Nanobody design against a START-like domain-containing protein

The target is the START-like domain-containing protein from Candidatus Karelsulcia muelleri.

Target sequence: MREKINFEFRMNSSIKILYNYISAPANMTEWFADNVIYLSNRYIFTWNGYEETCFLIKKKTDKYVRYRWEQDIDNLYYFELFLEKEKFTKNIYLIITDFAKKNEIEESKMWWENKIKILRKLLRL

Starting nanobody sequence: QLQLVESGGGLVQAGGSMRLSCAASRNTRIISPGWHRQAPGKQRELVAKIRPPRIFYADSVKGRFTISRDNTKNTVYLQMNSLKVEDTAVYYCAADDDYSDEIYWGQGTQVTVSS

Co-folded model of the target and the binder:
């Protein structure tokens, strides 16, 4: 059984720009996957020749997007990219919700950290 | 209960290629699939696994083996290229049961690589 996990990353970019990078196929190709195709209500992601299909199951513009891998369509697991601006500091955070088995949580964390490193580099330009 | 059936094994010469398939025996979706192998006198070892969006390969097969899936056919594949004698083993398909943390195993398919 997979456990719910959260990761927070401070981002040096605006909510509107970040929302494009977590939701639009063209922008997700710059950091999340090597290639992204939207076809027949499905997102097809590619990493080093490996393809995986994903569905967008819930979104709120400038706030969050929730995705589900095709293998999980008959269960409740998902991953979610959530944008938050702190009221006092005005700092912007990307909060990632994912699900992983206890012994695979570090694998998931390292994967997301590597992806966010790429995204941060893009947004500093 | 998820039942997995492997196919595609057999005899192949070193340097050759072979593709293994694993299908569920009914309309049960394959979740978090992987391939394992057990050579004579050795323990079962992970060869490759899919944990979307992540894929893992054993160091001994990186660059030679490719795991993939076709969800429309509820089937998982292992493409094995540049086969070596040491790849000789029984290959098992595995998938998770998200309810009980049990791993379901196929009955295995023999791959024999001759020199």
């Amino acid at each position: 059984m997979r456990e719910k996990i959260n990761f927070e990353f401070r981002m040096n970019s605006s909510i509107k720009i970040l929302y494009n990078y977590i939701s639009a196929p063209a922008n997700m190709t710059e950091w999340f996957a090597d290639n992204v195709i939207y076809l027949s209500n499905r997102y097809i992601f590619t990493w080093n020749g490996y393809e995986e299909t994903c569905f967008l199951i819930k979104k709120k513009t400038d706030k969050y997007v929730r995705y589900r891998w095709e293998q999980d369509i008959d269960n409740l697991y998902y991953f979610e990219l959530f944008l938050e601006k702190e009221k006092f500091t005005k700092n912007i955070y990307l909060i990632i919700t994912d699900f992983a088995k206890k012994n695979e949580i570090e694998e998931s964390k390292m994967w997301w950290e590597n992806k966010i490193k790429i995204l941060r580099k893009l947004l500093r330009l | 209960q998820l039942q997995l059936v492997e196919s595609g094994g057999g005899l192949v010469q070193a340097g050759g290629s072979m593709r293994l398939s694993c299908a569920a025996s009914r309309n049960t979706r394959i979740i978090s699939p992987g391939w394992h192998r057990q050579a004579p006198g050795k323990q079962r070892e992970l060869v490759a696994k899919i944990r979307p969006p992540r894929i893992f390969y054993a160091d001994s097969v990186k660059g030679r083996f490719t795991i993939s899936r076709d969800n429309t056919k509820n089937t998982v594949y292992l493409q094995m290229n540049s086969l070596k004698v040491e790849d000789t083993a029984v290959y098992y398909c595995a998938a998770d049961d998200d309810y009980s943390d049990e791993i379901y195993w196929g009955q295995g398919t023999q791959v024999t690589v001759s020199s």

Every structure and outcome here is a computer prediction, and none comes from a laboratory measurement.

The first candidate combines P52V in the binder's CDR2 with D97T in CDR3, and is predicted to be neutral. V52 rests against target E52, W69 and Q71 as the proline does, which suggests that either small nonpolar side chain fits there. The backbone hydrogen bond to W69 is lost, and at target Q71 a hydrogen bond from binder S32 gives way to packing by binder I31. Position 97 makes no lasting contact in either form. The starting design remains the parent sequence, on which the next candidate is built.

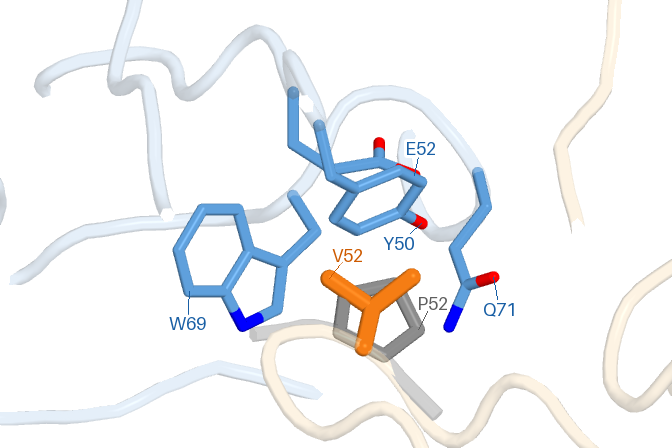
P52V with target Y50, E52, W69 and Q71; close-ups show the old side chain in gray, the new one in orange and target residues in blue. Only one of the repeated predictions is pictured each time, with dashes for its possible hydrogen bonds; only those that persist from model to model count as bonds in the text.

With P53F, predicted affinity is much lower. Binder P53 nestles among target W47, W69 and W111, whereas the candidate cannot be reliably placed on the target. Proline offers tryptophans a compact nonpolar ring and also restrains its own backbone, so phenylalanine may crowd the site, loosen the loop or both.

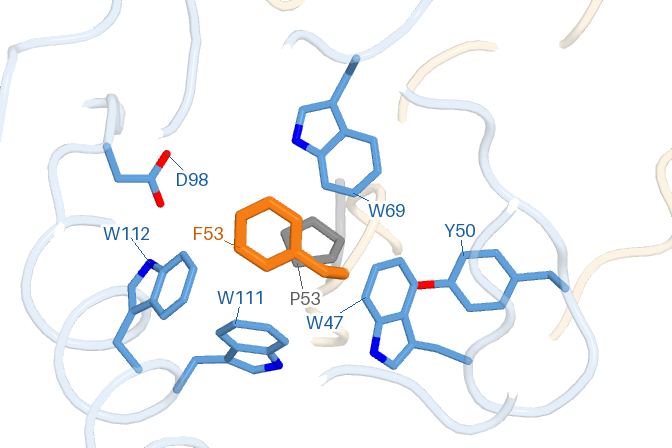
P53F among target W47, Y50, W69, W111 and W112.

Pairing P53M with D96Y is predicted to be strongly deleterious, and no dependable binding mode emerges. The replacements take the proline from the tryptophan cluster and remove the charge that lets binder D96 form a salt bridge with target K101. Either loss could matter, and their effects cannot be separated.

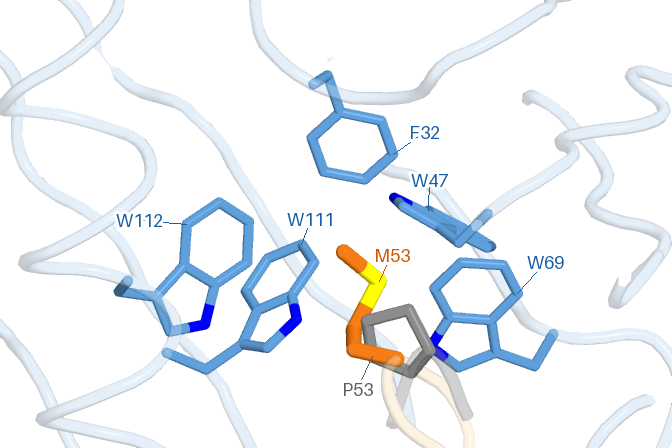
P53M laid onto the parent's pose, with target F32, W47, W69, W111 and W112.

P52V together with R54I gives higher predicted affinity. V52 keeps the packing against target E52, W69 and Q71, though not the backbone hydrogen bond. Binder R54 lies against target S108 and W111, while I54 meets E107 and W111, plausibly giving the tryptophan a better nonpolar partner. Nearby, binder R51 takes over from K49 in a salt bridge with target E107 and gains a hydrogen bond to the backbone of target E104. The earlier neutral candidate containing P52V hints that R54I matters, but neither is tested alone. Both enter the parent sequence.

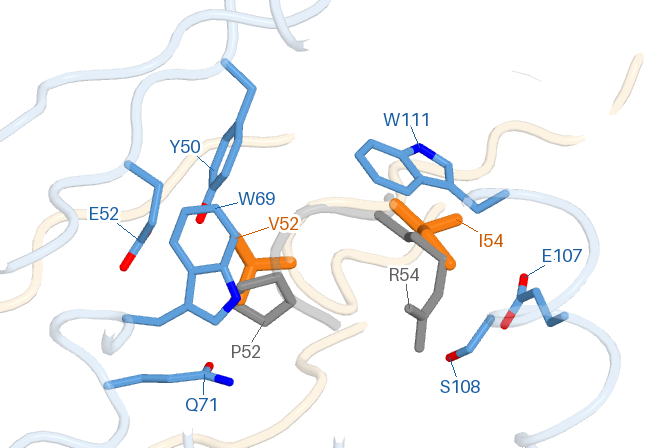
P52V and R54I beside target Y50, E52, W69, Q71, E107, S108 and W111.

V52D sharply lowers predicted affinity. The valine touches target E52, W69 and Q71, and the aspartate version has no trustworthy modelled complex. A likely reason is that a carboxylate is costly to bury beside a tryptophan and is repelled by the target's glutamate.

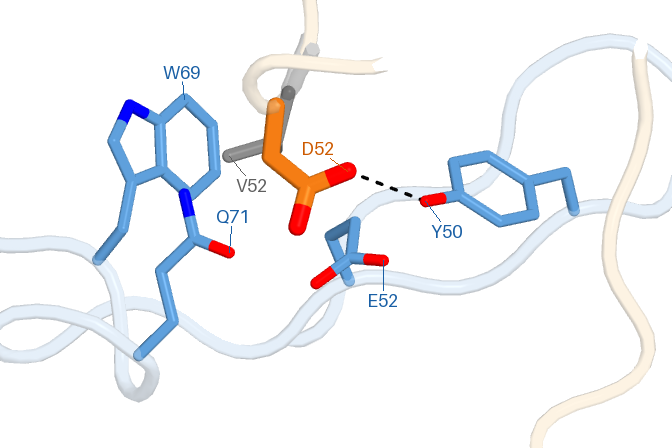
V52D next to target Y50, E52, W69 and Q71.

The next candidate carries R29H in CDR1 and P53T, and its predicted affinity is far lower. In the parent sequence, R29 leans on target Q71 and P53 occupies the tryptophan cluster. The candidate's placement is too uncertain to assign new contacts. A polar, branched threonine may suit that cluster poorly, although R29H could contribute.

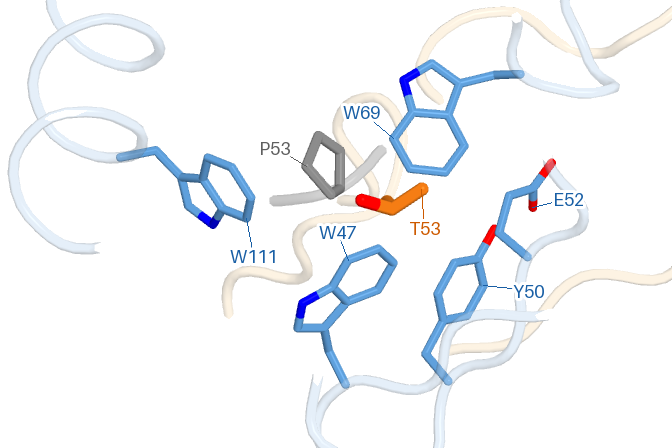
P53T superimposed on the parent's pose, with target W47, Y50, E52, W69 and W111.

R29N is predicted to be neutral. Asparagine preserves the contact with target Q71 and adds hydrogen bonds to the backbone of target E70 and Q71. Such bonds may merely replace bonds to water, which would explain the lack of a net gain. The parent sequence keeps R29.

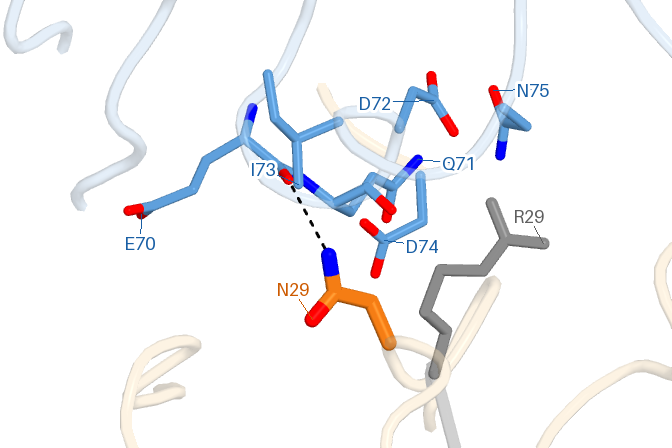
R29N alongside the target loop from E70 to N75.

Predicted affinity is lower with I55Y and Y99L. Binder I55 sits against target W47 and Y50, and tyrosine trades that packing for a hydrogen bond to target E52. Binder I50 also loses its contact with target Y50, while binder R51 comes near the like charge of target R2. Position 99 only grazes the target either way, so the lost nonpolar packing is the more plausible cause, though it is not isolated.

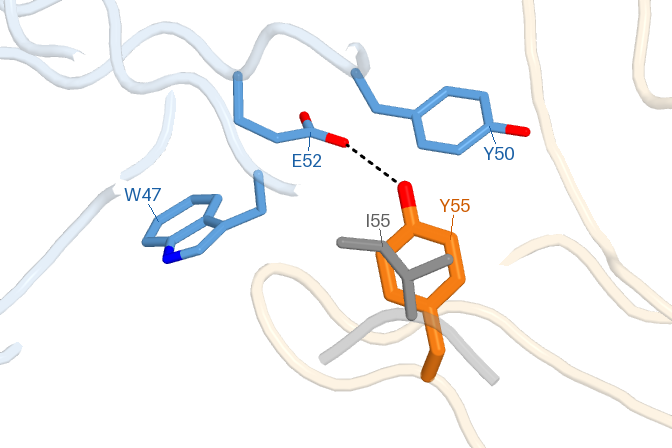
I55Y with target W47, Y50 and E52.

Combining V52Y and Y99W is predicted to be highly deleterious. The candidate has no convincing position on the target. Tyrosine may be too large for the space that valine fills beside target E52, W69 and Q71. Binder Y99 only brushes target M1, but an effect of the larger tryptophan cannot be excluded.

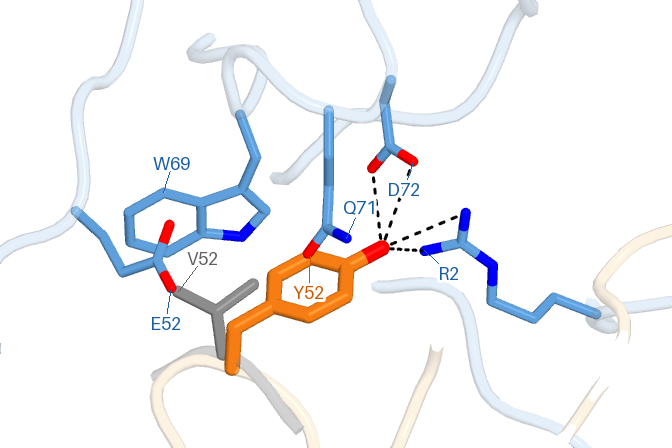
V52Y near target R2, E52, W69, Q71 and D72.

For P53L with I54L, predicted affinity is much lower. The parent's P53 and I54 both touch target W111, and the double leucine version yields no reliable complex. Since both new side chains are nonpolar, this patch seems to depend on side chain shape or loop conformation as well as hydrophobicity.

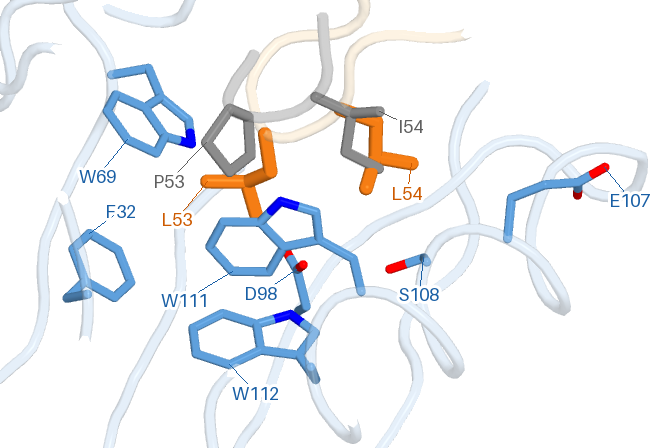
P53L and I54L with target F32, W69, E107, S108, W111 and W112.

I31Y, in CDR1, is predicted to be beneficial. Whereas isoleucine touches target Q71, tyrosine lies against target R2, K101 and E104 and forms a hydrogen bond with E104. The gain probably reflects a ring that can cover the aliphatic stems of charged residues while still offering a polar group. Y31 joins the parent sequence.

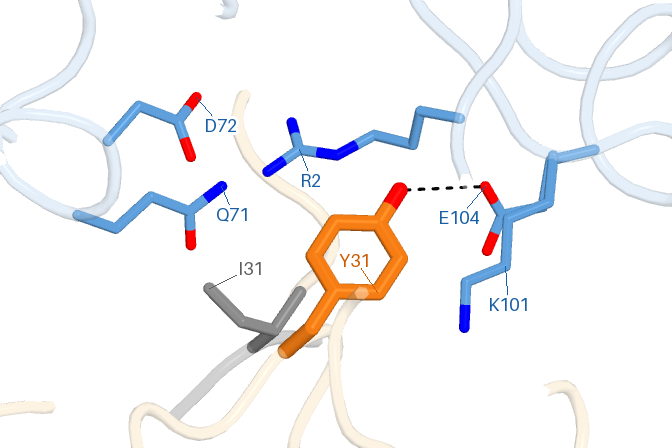
I31Y amid target R2, Q71, D72, K101 and E104.

The replacement I54Y lowers predicted affinity. Tyrosine contacts target E107 and W111 just as isoleucine does, and binder K49 regains its salt bridge with E107. However, binder framework residue N71 loses its hydrogen bonds to target E52 and E70 and its packing against E70. The larger ring may nudge the binder enough to loosen another part of the interface.

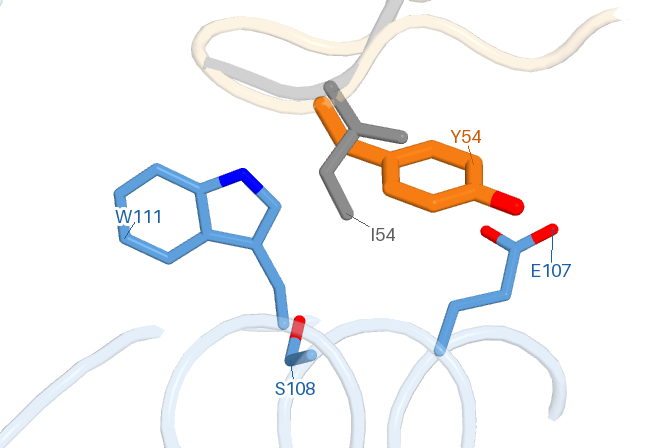
I54Y beside target E107, S108 and W111.

A candidate with R29S and S100W has far lower predicted affinity. In the current parent sequence, R29 forms a salt bridge with target D74 and S100 has a backbone hydrogen bond to target K101. S29 only skims target Q71, and W100 finds no stable partner. The binder shifts, and its Y31 loses its hold on target R2, K101 and E104. Either replacement might set off this movement.

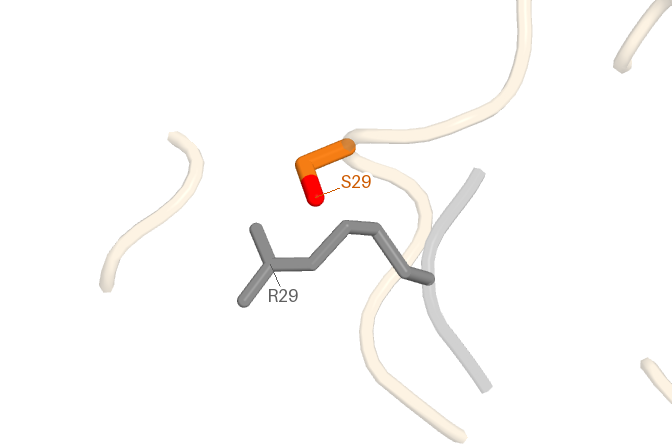
R29S with the old binder laid onto the new pose, where no target residue is close enough to draw.

Together, I54M and D97T are predicted to be deleterious. M54 still touches target E107 and W111, and T97 retains the backbone hydrogen bond to target K101 that D97 makes in this parent. Binder Y31 no longer packs against target E104, but otherwise the contacts offer little explanation.

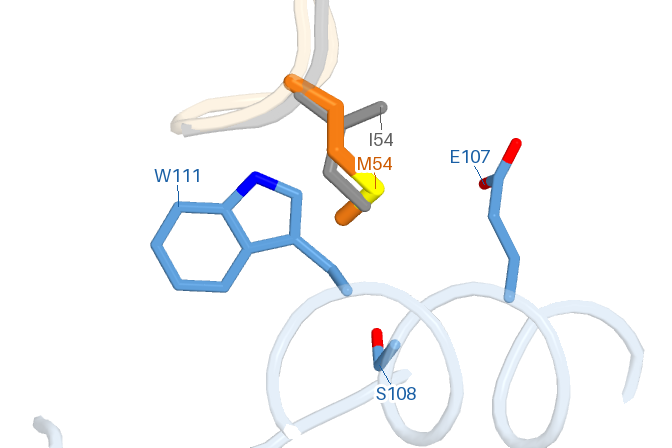
I54M with target E107, S108 and W111.

When I50V in CDR2 accompanies D97T, predicted affinity is higher. V50 stays against target Y50, and T97 keeps the backbone bond to target K101. Binder Y31 gives up its packing against target E104, but binder V52 now reaches target Y50, binder Y57 bonds to the backbone of target N48, and binder T66 meets target G49. The shorter valine may let this target loop settle closer, although I50V is not tested alone. Both replacements are carried forward.

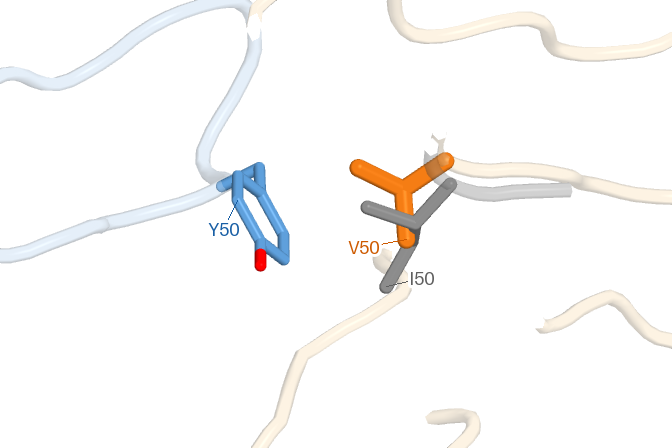
Binder I50V next to target Y50.

P33M, in CDR1, results in lower predicted affinity. Neither residue makes steady contact with the target, so the effect is probably indirect, perhaps through the proline's influence on loop shape. The salt bridges from binder R29 to target D74 and from binder R51 to target E104 disappear, as does the contact of binder V52 with target Y50. New contacts from binder Y31 and K49 apparently do not compensate.

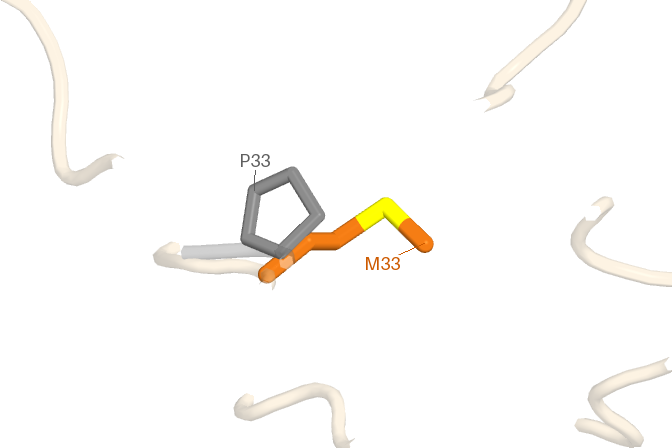
P33M, with no target residue near enough to be shown.

Y31H leaves predicted affinity essentially unchanged. Histidine reproduces the packing against target R2 and K101 and the hydrogen bond to target E104, and also rests against E104, while binder N71 loses its packing with target E70. Either polar aromatic ring seems to serve here. The parent sequence retains Y31.

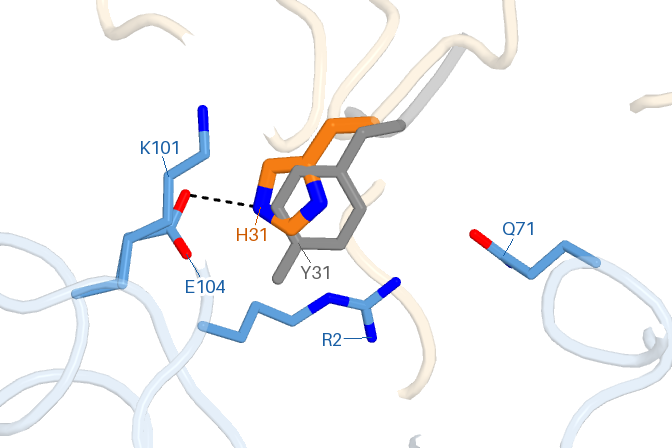
Y31H among target R2, Q71, K101 and E104.

The best design overall carries I31Y, I50V, P52V, R54I and D97T. Its predicted affinity is much higher than that of the starting nanobody, and its interface is modelled with confidence.

Final sequence: QLQLVESGGGLVQAGGSMRLSCAASRNTRIYSPGWHRQAPGKQRELVAKVRVPIIFYADSVKGRFTISRDNTKNTVYLQMNSLKVEDTAVYYCAADTDYSDEIYWGQGTQVTVSS

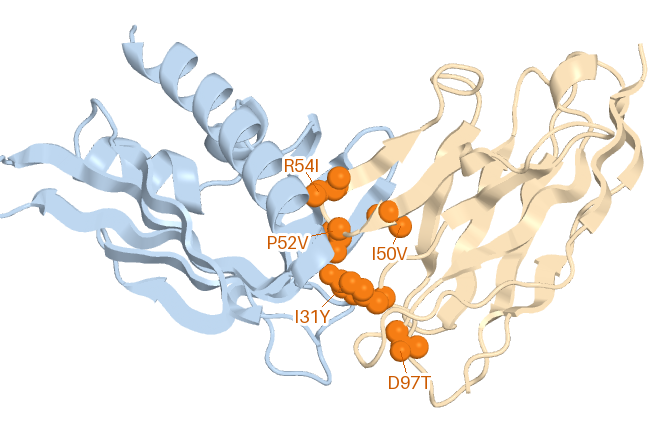
The whole final complex, with the target in pale blue, the binder in pale orange and side chains that differ from the start as orange spheres.

Against this target, the predictions favor a compact, nonpolar CDR2 surface facing the aromatic patch of target W47, Y50, W69 and W111. On the binder, that means proline at 53, valine or proline at 52, and isoleucine at 54 and 55, with valine at 50 favored in combination with T97. Binder position 31 does best with a ring that can hydrogen bond, tyrosine or histidine, facing target R2, K101 and E104.

Polar contacts surround this core in the best model. Binder R51 pairs with target E104 and E107, binder D96 with target K101, and binder D98 with target R2, while framework R69 and N71 bond to the target's E70 and Q71 loop. None of these binder residues is varied alone, so their individual worth is unknown. Binder position 29 accepts asparagine as well as arginine in the one parent where they are compared.

The predictions argue most strongly against replacing binder P53, since every candidate that does so fares much worse, and against aspartate or, less certainly, a large ring at 52. They also favor keeping P33, avoiding tyrosine at 54 and probably at 55, and preserving the close nonpolar fit even where a replacement offers a new hydrogen bond.